User: The target is a LuxR family transcriptional regulator from Pseudomonadota, possibly a single domain of it.

Target sequence: MITWQEDKIHALLSIKCEHELFKMVTSFARDLGFDHCAYGVRMPIPLTRPKVAMFSNYPLVWQKQYEEHNYIATDPTVQRGMHSTLPFIWSEDLFSTTHELWEEARSFGLEVGWAQSSRDINGVRGLLSLARADTLISDDEIQVNGCKMSWLAQLAHMTMAQRLTPKMLPESLVQLTPREIEVLKWTGDGKTSNEISYILNISERTVNFHINNTITKLNTPNKTTAVIRAAMLGLLT

Starting minibinder: GSREAVRDAWDRVIEEVEKAGDKDPFFRTIIDSDDDDNQVVYFYYYQTNGDKYLIHYIKSGDIYDVSLTFIPNPNQ

Computed backbone of the complex, before any changes:
């Protein structure tokens, strides 16, 4: 017998493009009582300016305001999702330092909201936001639907990020050899090439050869960046 | 170009949404920045039939190089 969750998994896994994936996610959000949803994804690199993509069916005039005021930089739901994967309900307290954002969103019918972030093995972070204009999210609604909402957040991230990460970070497709992985791990632990040569019983020249290959493969200017990029992309496991 | 050109592109997309009567549009944004003064932004409006509009801008300081493009569904 196929359950609601199994049907949704099969439907999402059959979809090959992120545009149609997001449309299916909006359909599931509506089944849970939310006419509006947004999914944002943030790459783990560059560290100072991570690449971001966002999908939403939020009102277009609201999205114009969001872009114009650069609200992504101050949005407390984004900031909260960066520091916790626990689900949360939008509240006035959450928006206490961004009251204008709160009031503007409400004026466009985004009055009641729920969000949950995800983080995967590649360090990619997602945030699913669900919103509506009507009745507050009661404890009873959370009791009935909260697990489904959290499941949707994780499934949306798993499927959407799988499609988006290679497009937004082509270096995530890099394949390191087992020896390159070993050398980068020791380098990340602070070992010199000379020390690594003794640990692995190979020449220092061979250690440096592997380091240089990883610098080239990861398209980085130096070994420090190569180690960081490989670690952040989950390549050193 | 200027920030006003970005607003003009948004206003044209809003007009197209209203003309189409699309009740269930959705949107995608991609932001790629080197710093606060150097950004590339792609904003897509997806119509139900698979056609889309793209606002693309490159910010260099206070200067914006902006385009608005209609992209027909390749499978129509």
């Amino acid at each position: 017998m196929i359950t609601w969750q199994e049907d949704k998994i099969h439907a999402l896994l059959s979809i090959k493009c992120e545009h149609e994936l997001f449309k299916m996610v909006t359909s599931f959000a509506r089944d849970l009582g939310f006419d509006h949803c947004a999914y944002g994804v943030r790459m783990p690199i560059p560290l100072t300016r991570p690449k971001v993509a966002m999908f939403s069916n939020y009102p277009l005039v609201w999205q114009k305001q969001y872009e114009e005021h650069n609200y992504i930089a101050t949005d407390p739901t984004v900031q909260r999702g960066m520091h916790s994967t626990l689900p949360f309900i939008w509240s006035e307290d959450l928006f206490s330092t961004t009251h204008e954002l709160w009031e503007e969103a409400r004026s466009f019918g985004l009055e009641v909201g729920w969000a949950q972030s995800s983080r995967d093995i590649n360090g990619v972070r997602g945030l699913l936001s669900l919103a509506r204009a009507d009745t507050l999210i009661s404890d009873d609604e959370i009791q009935v639907n909260g697990c489904k909402m959290s499941w949707l957040a994780q499934l949306a991230h798993m499927t959407m990020a799988q499609r988006l990460t290679p497009k937004m970070l082509p270096e995530s497709l890099v394949q390191l050899t087992p020896r390159e992985i070993e050398v980068l791990k020791w380098t990340g632990d602070g070992k010199t090439s000379n020390e690594i040569s003794y640990i692995l019983n190979i020449s220092e020249r061979t250690v440096n050869f592997h380091i240089n290959n990883t610098i080239t493969k990861l398209n980085t200017p130096n070994k420090t960046t190569a180690v960081i990029r490989a670690a952040m992309l989950g390549l050193l496991t | 170009g200027s920030r006003e050109a970005v607003r003009d592109a948004w206003d044209r997309v809003i007009e197209e949404v209203e003309k189409a009567g699309d009740k269930d549009p959705f949107f995608r944004t991609i932001i790629d920045s080197d710093d606060d003064d150097n950004q590339v932004v792609y904003f897509y409006y997806y119509q139900t039939n698979g056609d889309k509009y793209l606002i693309h801008y490159i910010k260099s300081g206070d200067i914006y190089d902006v385009s608005l493009t209609f992209i027909p569904n390749p499978n129509q």

Model: All structures and binding outcomes here are computed predictions, not measurements.

User: Would changing the binder's arginine 28 to glutamate make it bind less well?

Model: No, it is predicted to bind better, and becomes the working design. In the binder's first strand, Arg28 forms a salt bridge with target Glu18. Glu28 instead hydrogen-bonds to target His19, as binder Tyr46 now does, and still rests against target Phe55. The new bonds may contribute, though the gain is surprising with two negative charges now close together.

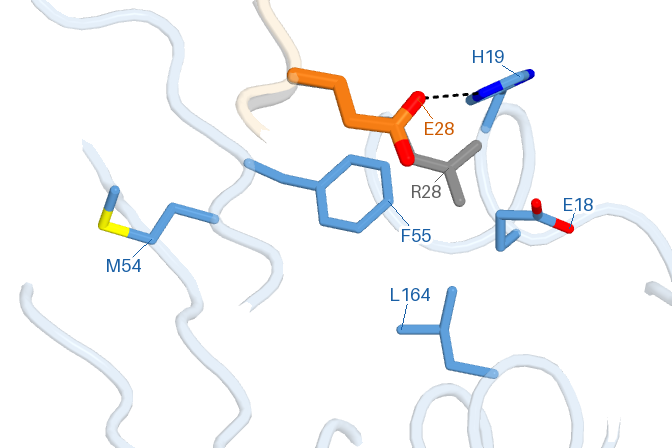
Arginine 28 to glutamate near target Glu18, His19 and Phe55, with the old side chain gray, the new orange and target residues blue. Each close-up shows one of several predicted models, with close polar atoms joined by dashes; the discussion ignores those that don't recur across predictions.

User: Would it bind better or worse after phenylalanine 43 to asparagine?

Model: Neither, predicted binding is similar, so Phe43 stays. This second-strand position trades a glancing contact with target Leu60 for a hydrogen bond to target Glu67, apparently an even exchange.

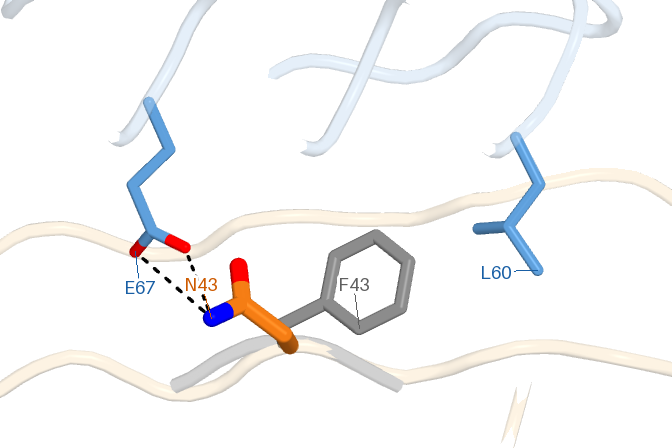
Phenylalanine 43 to asparagine, with target Leu60 and Glu67.

User: Does isoleucine 14 to serine enhance affinity?

Model: No, computed affinity is comparable, and Ile14 remains. From the binder's helix it packs against target Leu60 and Val61, whereas the small, polar serine only grazes Leu60. That packing seems dispensable.

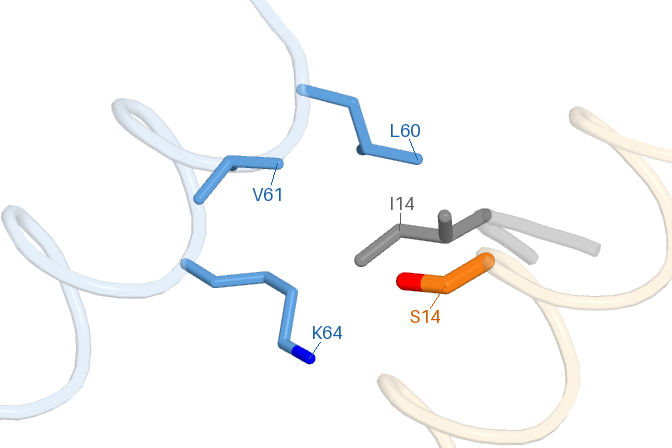
Isoleucine 14 to serine, with target Leu60, Val61 and Lys64.

User: Would tryptophan 10 to tyrosine make it bind any differently?

Model: Essentially no differently, as modelled, so Trp10 stays. On the helix, it lies against target Leu60, Gln63 and Lys64. Tyrosine meets target Lys64 and Glu67, suggesting a smaller aromatic ring suffices.

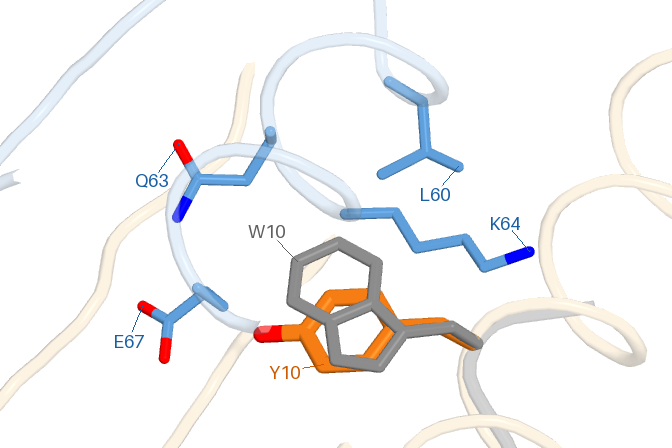
Tryptophan 10 to tyrosine, with target Leu60, Gln63, Lys64 and Glu67.

User: With glutamate 28 to aspartate, would the binder hold on more firmly?

Model: No, far less firmly in the prediction, so Glu28 is kept. Both acids hydrogen-bond to target His19 and touch target Phe55, and aspartate even avoids the nearby charge of target Glu18. Its shorter reach may matter, but the contacts don't explain the drop.

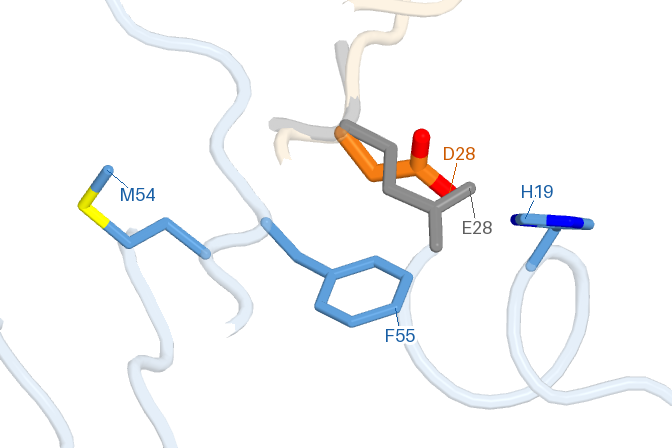
Glutamate 28 to aspartate, with target His19, Met54 and Phe55.

User: Give a verdict on isoleucine 30 to methionine: tighter, looser or the same?

Model: The same predicted binding, and Ile30 remains. Either hydrophobic side chain only brushes target Val52 and Ala53 from the first strand.

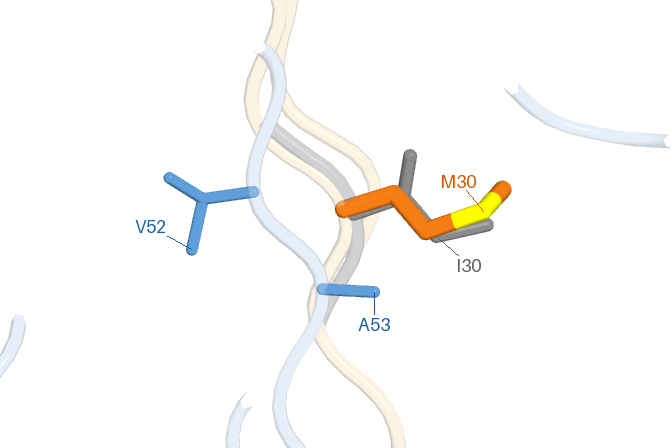
Isoleucine 30 to methionine, with target Val52 and Ala53.

User: Would the aspartate 24 to glutamate design bind less well than the working design?

Model: No, it is expected to bind about as well, and Asp24 stays. This loop residue's salt bridge to target Arg30 fades to a faint contact with glutamate, so the pairing probably contributes little.

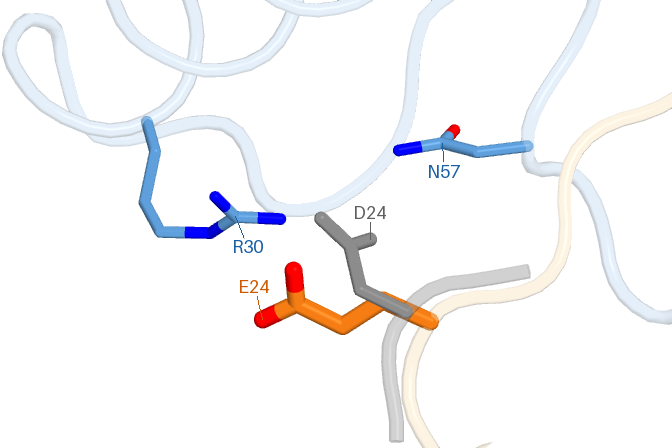
Aspartate 24 to glutamate, with target Arg30 and Asn57.

User: Is binding better or worse after aspartate 32 to serine, asparagine 38 to leucine and valine 41 to alanine together?

Model: Neither, by prediction, and none is kept. Ser32 still touches target Lys51 but lacks the charge for Asp32's salt bridge. Binder positions 38 and 41 lose only marginal contacts with target Arg49 and Glu67, respectively.

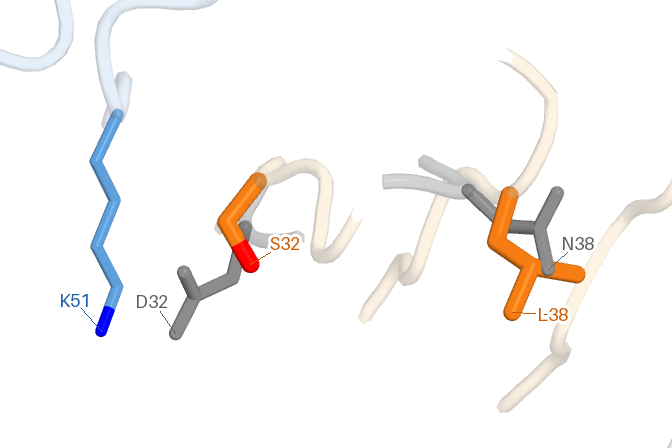
Aspartate 32 to serine and asparagine 38 to leucine, with target Lys51.

User: Does valine 13 to alanine enhance affinity?

Model: No, modelled affinity is comparable, so Val13 remains. Both side chains merely skim target Leu60 from the helix, leaving little to lose.

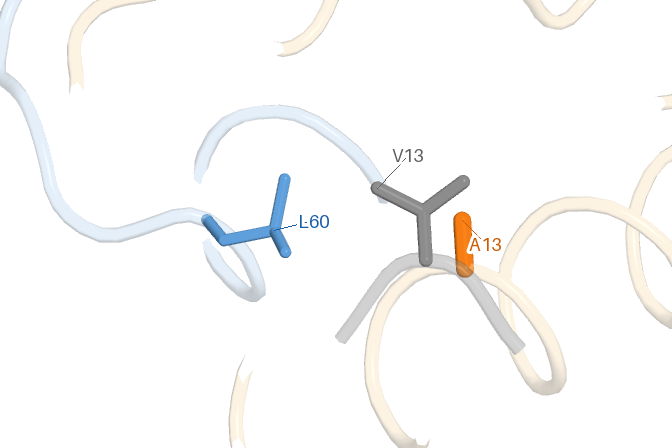
Valine 13 to alanine, with target Leu60.

User: Would glutamine 47 to threonine change binding?

Model: No, essentially no change is predicted, and Gln47 stays. Neither residue makes lasting contact with the target from this second-strand position.

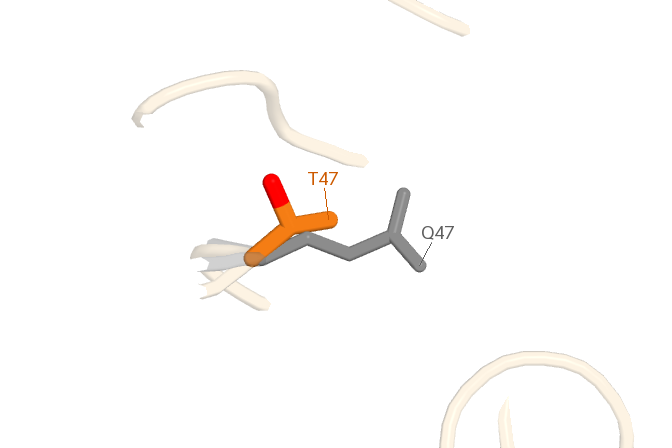
Glutamine 47 to threonine, with no target residue close enough to draw.

User: Would arginine 7 to lysine, phenylalanine 43 to alanine and tyrosine 46 to arginine give a firmer hold?

Model: No, the computed hold is far weaker, and the working design stands. On the helix, Lys7 loses Arg7's salt bridge to target Glu68 while staying near the positive target Lys64. Ala43 gives up a light touch on target Leu60, and Arg46 meets target His19 without tyrosine's hydrogen bond. Any of these could contribute.

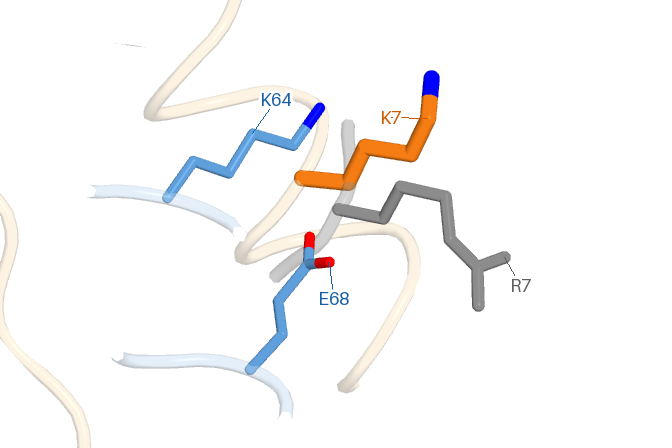
Arginine 7 to lysine, with target Lys64 and Glu68.

User: Tighter, looser or the same for phenylalanine 27 to tyrosine, aspartate 37 to glutamate and tyrosine 57 to arginine?

Model: Looser, as predicted, so none is carried forward. Tyr27 keeps the backbone hydrogen bond to target Ser56 and adds contact with target Gln63. Glu37 loses a backbone hydrogen bond with target Arg49. In the third strand, Arg57 replaces tyrosine's packing and hydrogen bond to target Glu67 with a salt bridge. The effects cannot be separated.

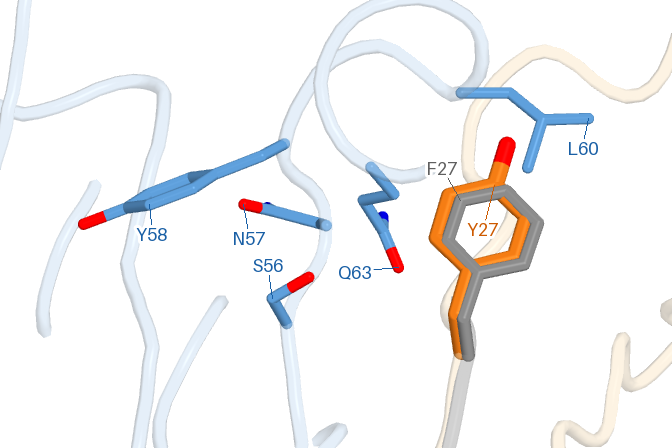
Phenylalanine 27 to tyrosine, with target Ser56, Leu60 and Gln63.

User: Would the tyrosine 46 to histidine design bind less well?

Model: No, it is predicted to bind better and becomes the working design, retaining Glu28. His46 still sits against target His19, without tyrosine's hydrogen bond, and binder Phe27 gains contact with target Asn57. Perhaps the smaller ring fits more comfortably.

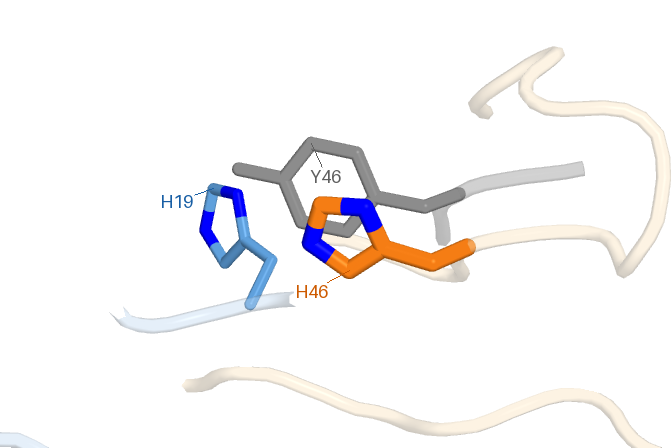
Tyrosine 46 to histidine, with target His19.

User: Would it bind better or worse after phenylalanine 27 to tyrosine, aspartate 37 to alanine and tyrosine 45 to glutamate?

Model: Far worse, according to the prediction, so all are dropped. The binder cannot be placed reliably, leaving its new contacts unknown. Previously, Phe27 and, lightly, Tyr45 touch target Leu60, while Asp37 bonds to target Arg49. A charge near that leucine may be unfavorable, but this design doesn't isolate it.

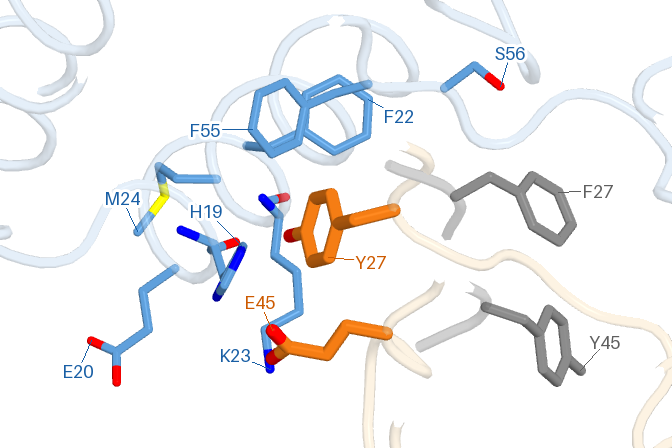
Phenylalanine 27 to tyrosine and tyrosine 45 to glutamate, laid onto the earlier pose, with target His19, Phe22, Phe55 and Ser56.

User: Do phenylalanine 26 to glutamate, isoleucine 30 to glutamine and isoleucine 31 to phenylalanine enhance affinity?

Model: No, predicted affinity is greatly diminished, and none is kept. No dependable bound arrangement emerges. In the working design, Phe26 nestles among target His19, Phe22, Lys23 and Phe55, Ile30 grazes target Val52, and Ile31 pairs with that valine's backbone. Putting an acid into the largely aromatic patch is a plausible cause, though the other substitutions may share responsibility.

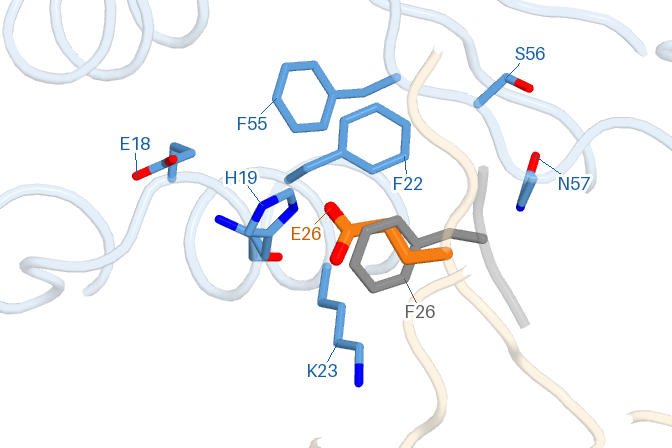
Phenylalanine 26 to glutamate, with target His19, Phe22, Lys23 and Phe55.

User: Would serine 33 to tyrosine make it bind any differently?

Model: No, computed binding is essentially unchanged, so Ser33 stays. Serine hardly reaches target Arg49, whereas tyrosine lies against it, and binder Ile31 gains packing with target Val52. Extra contact brings no evident benefit here.

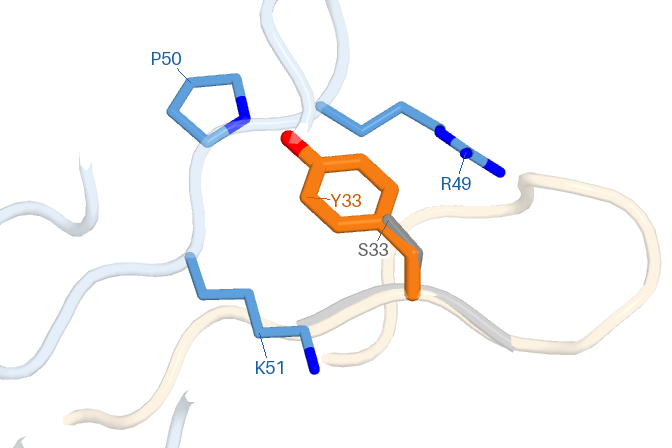
Serine 33 to tyrosine, with target Arg49, Pro50 and Lys51.

User: With phenylalanine 27 to valine, serine 33 to tyrosine and tyrosine 45 to isoleucine, would it hold more firmly?

Model: Yes, more firmly as modelled, making this the working design. Val27 keeps the backbone bond to target Ser56 and contact with Gln63, but gives up target Asn57, Tyr58 and Leu60. Ile45 now packs against that leucine, which tyrosine only brushes, and binder Pro25 joins it as binder Trp10 leaves. Tyr33 meets target Arg49. Valine and isoleucine both suit strands and may improve the fit. Since Tyr33 alone is neutral, they are the likelier contributors, though neither is tested separately.

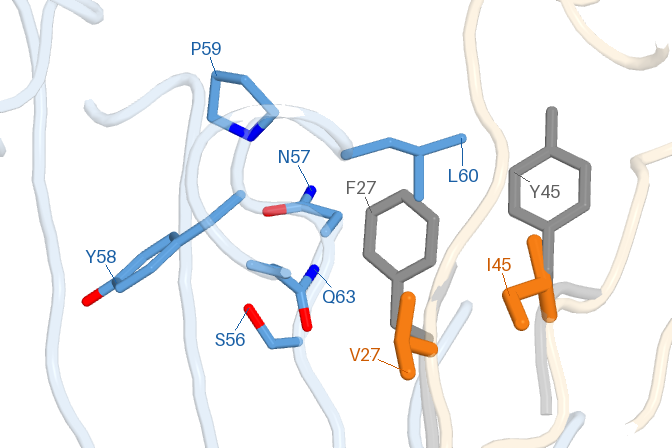
Phenylalanine 27 to valine and tyrosine 45 to isoleucine, with target Ser56, Leu60 and Gln63.

User: Which design is best overall, and what does this target want?

Model: That last design, carrying Val27, Glu28, Tyr33, Ile45 and His46, is predicted to bind far better than the start, with a confidently modelled interface.

Final sequence: GSREAVRDAWDRVIEEVEKAGDKDPFVETIIDYDDDDNQVVYFYIHQTNGDKYLIHYIKSGDIYDVSLTFIPNPNQ

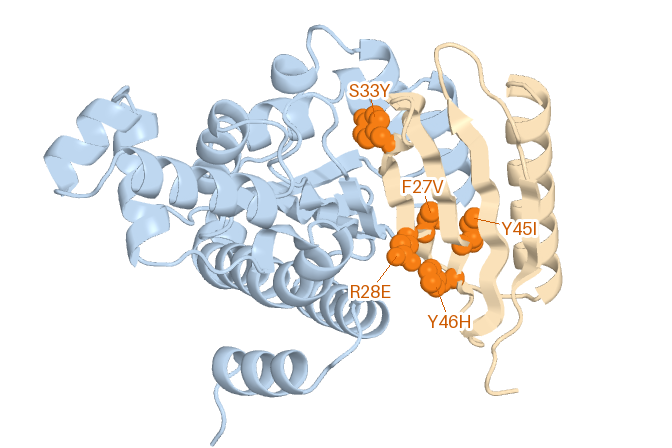
The final complex, with the target pale blue, the binder pale orange and side chains differing from the start as orange spheres.

The predictions favor a binder strand whose positions 27, 29 and 31 pair with the backbones of target Ser56, Met54 and Val52. Around target His19, they favor the binder's aromatic Phe26, glutamate at 28 and histidine at 46. Near target Leu60 and Gln63, they favor the branched, hydrophobic Val27 and Ile45 together. Binder Arg7 and Tyr57 retain polar contacts with target Glu68 and Glu67, respectively, while binder positions 10, 13, 14, 24, 30, 33, 43 and 47 tolerate the single substitutions tried.

The clearest thing to avoid is aspartate at binder position 28. The predictions also disfavor designs with an acid at 26 or 45, tyrosine at 27, or replacements of Arg7 or Tyr57, although that evidence comes only from combined substitutions.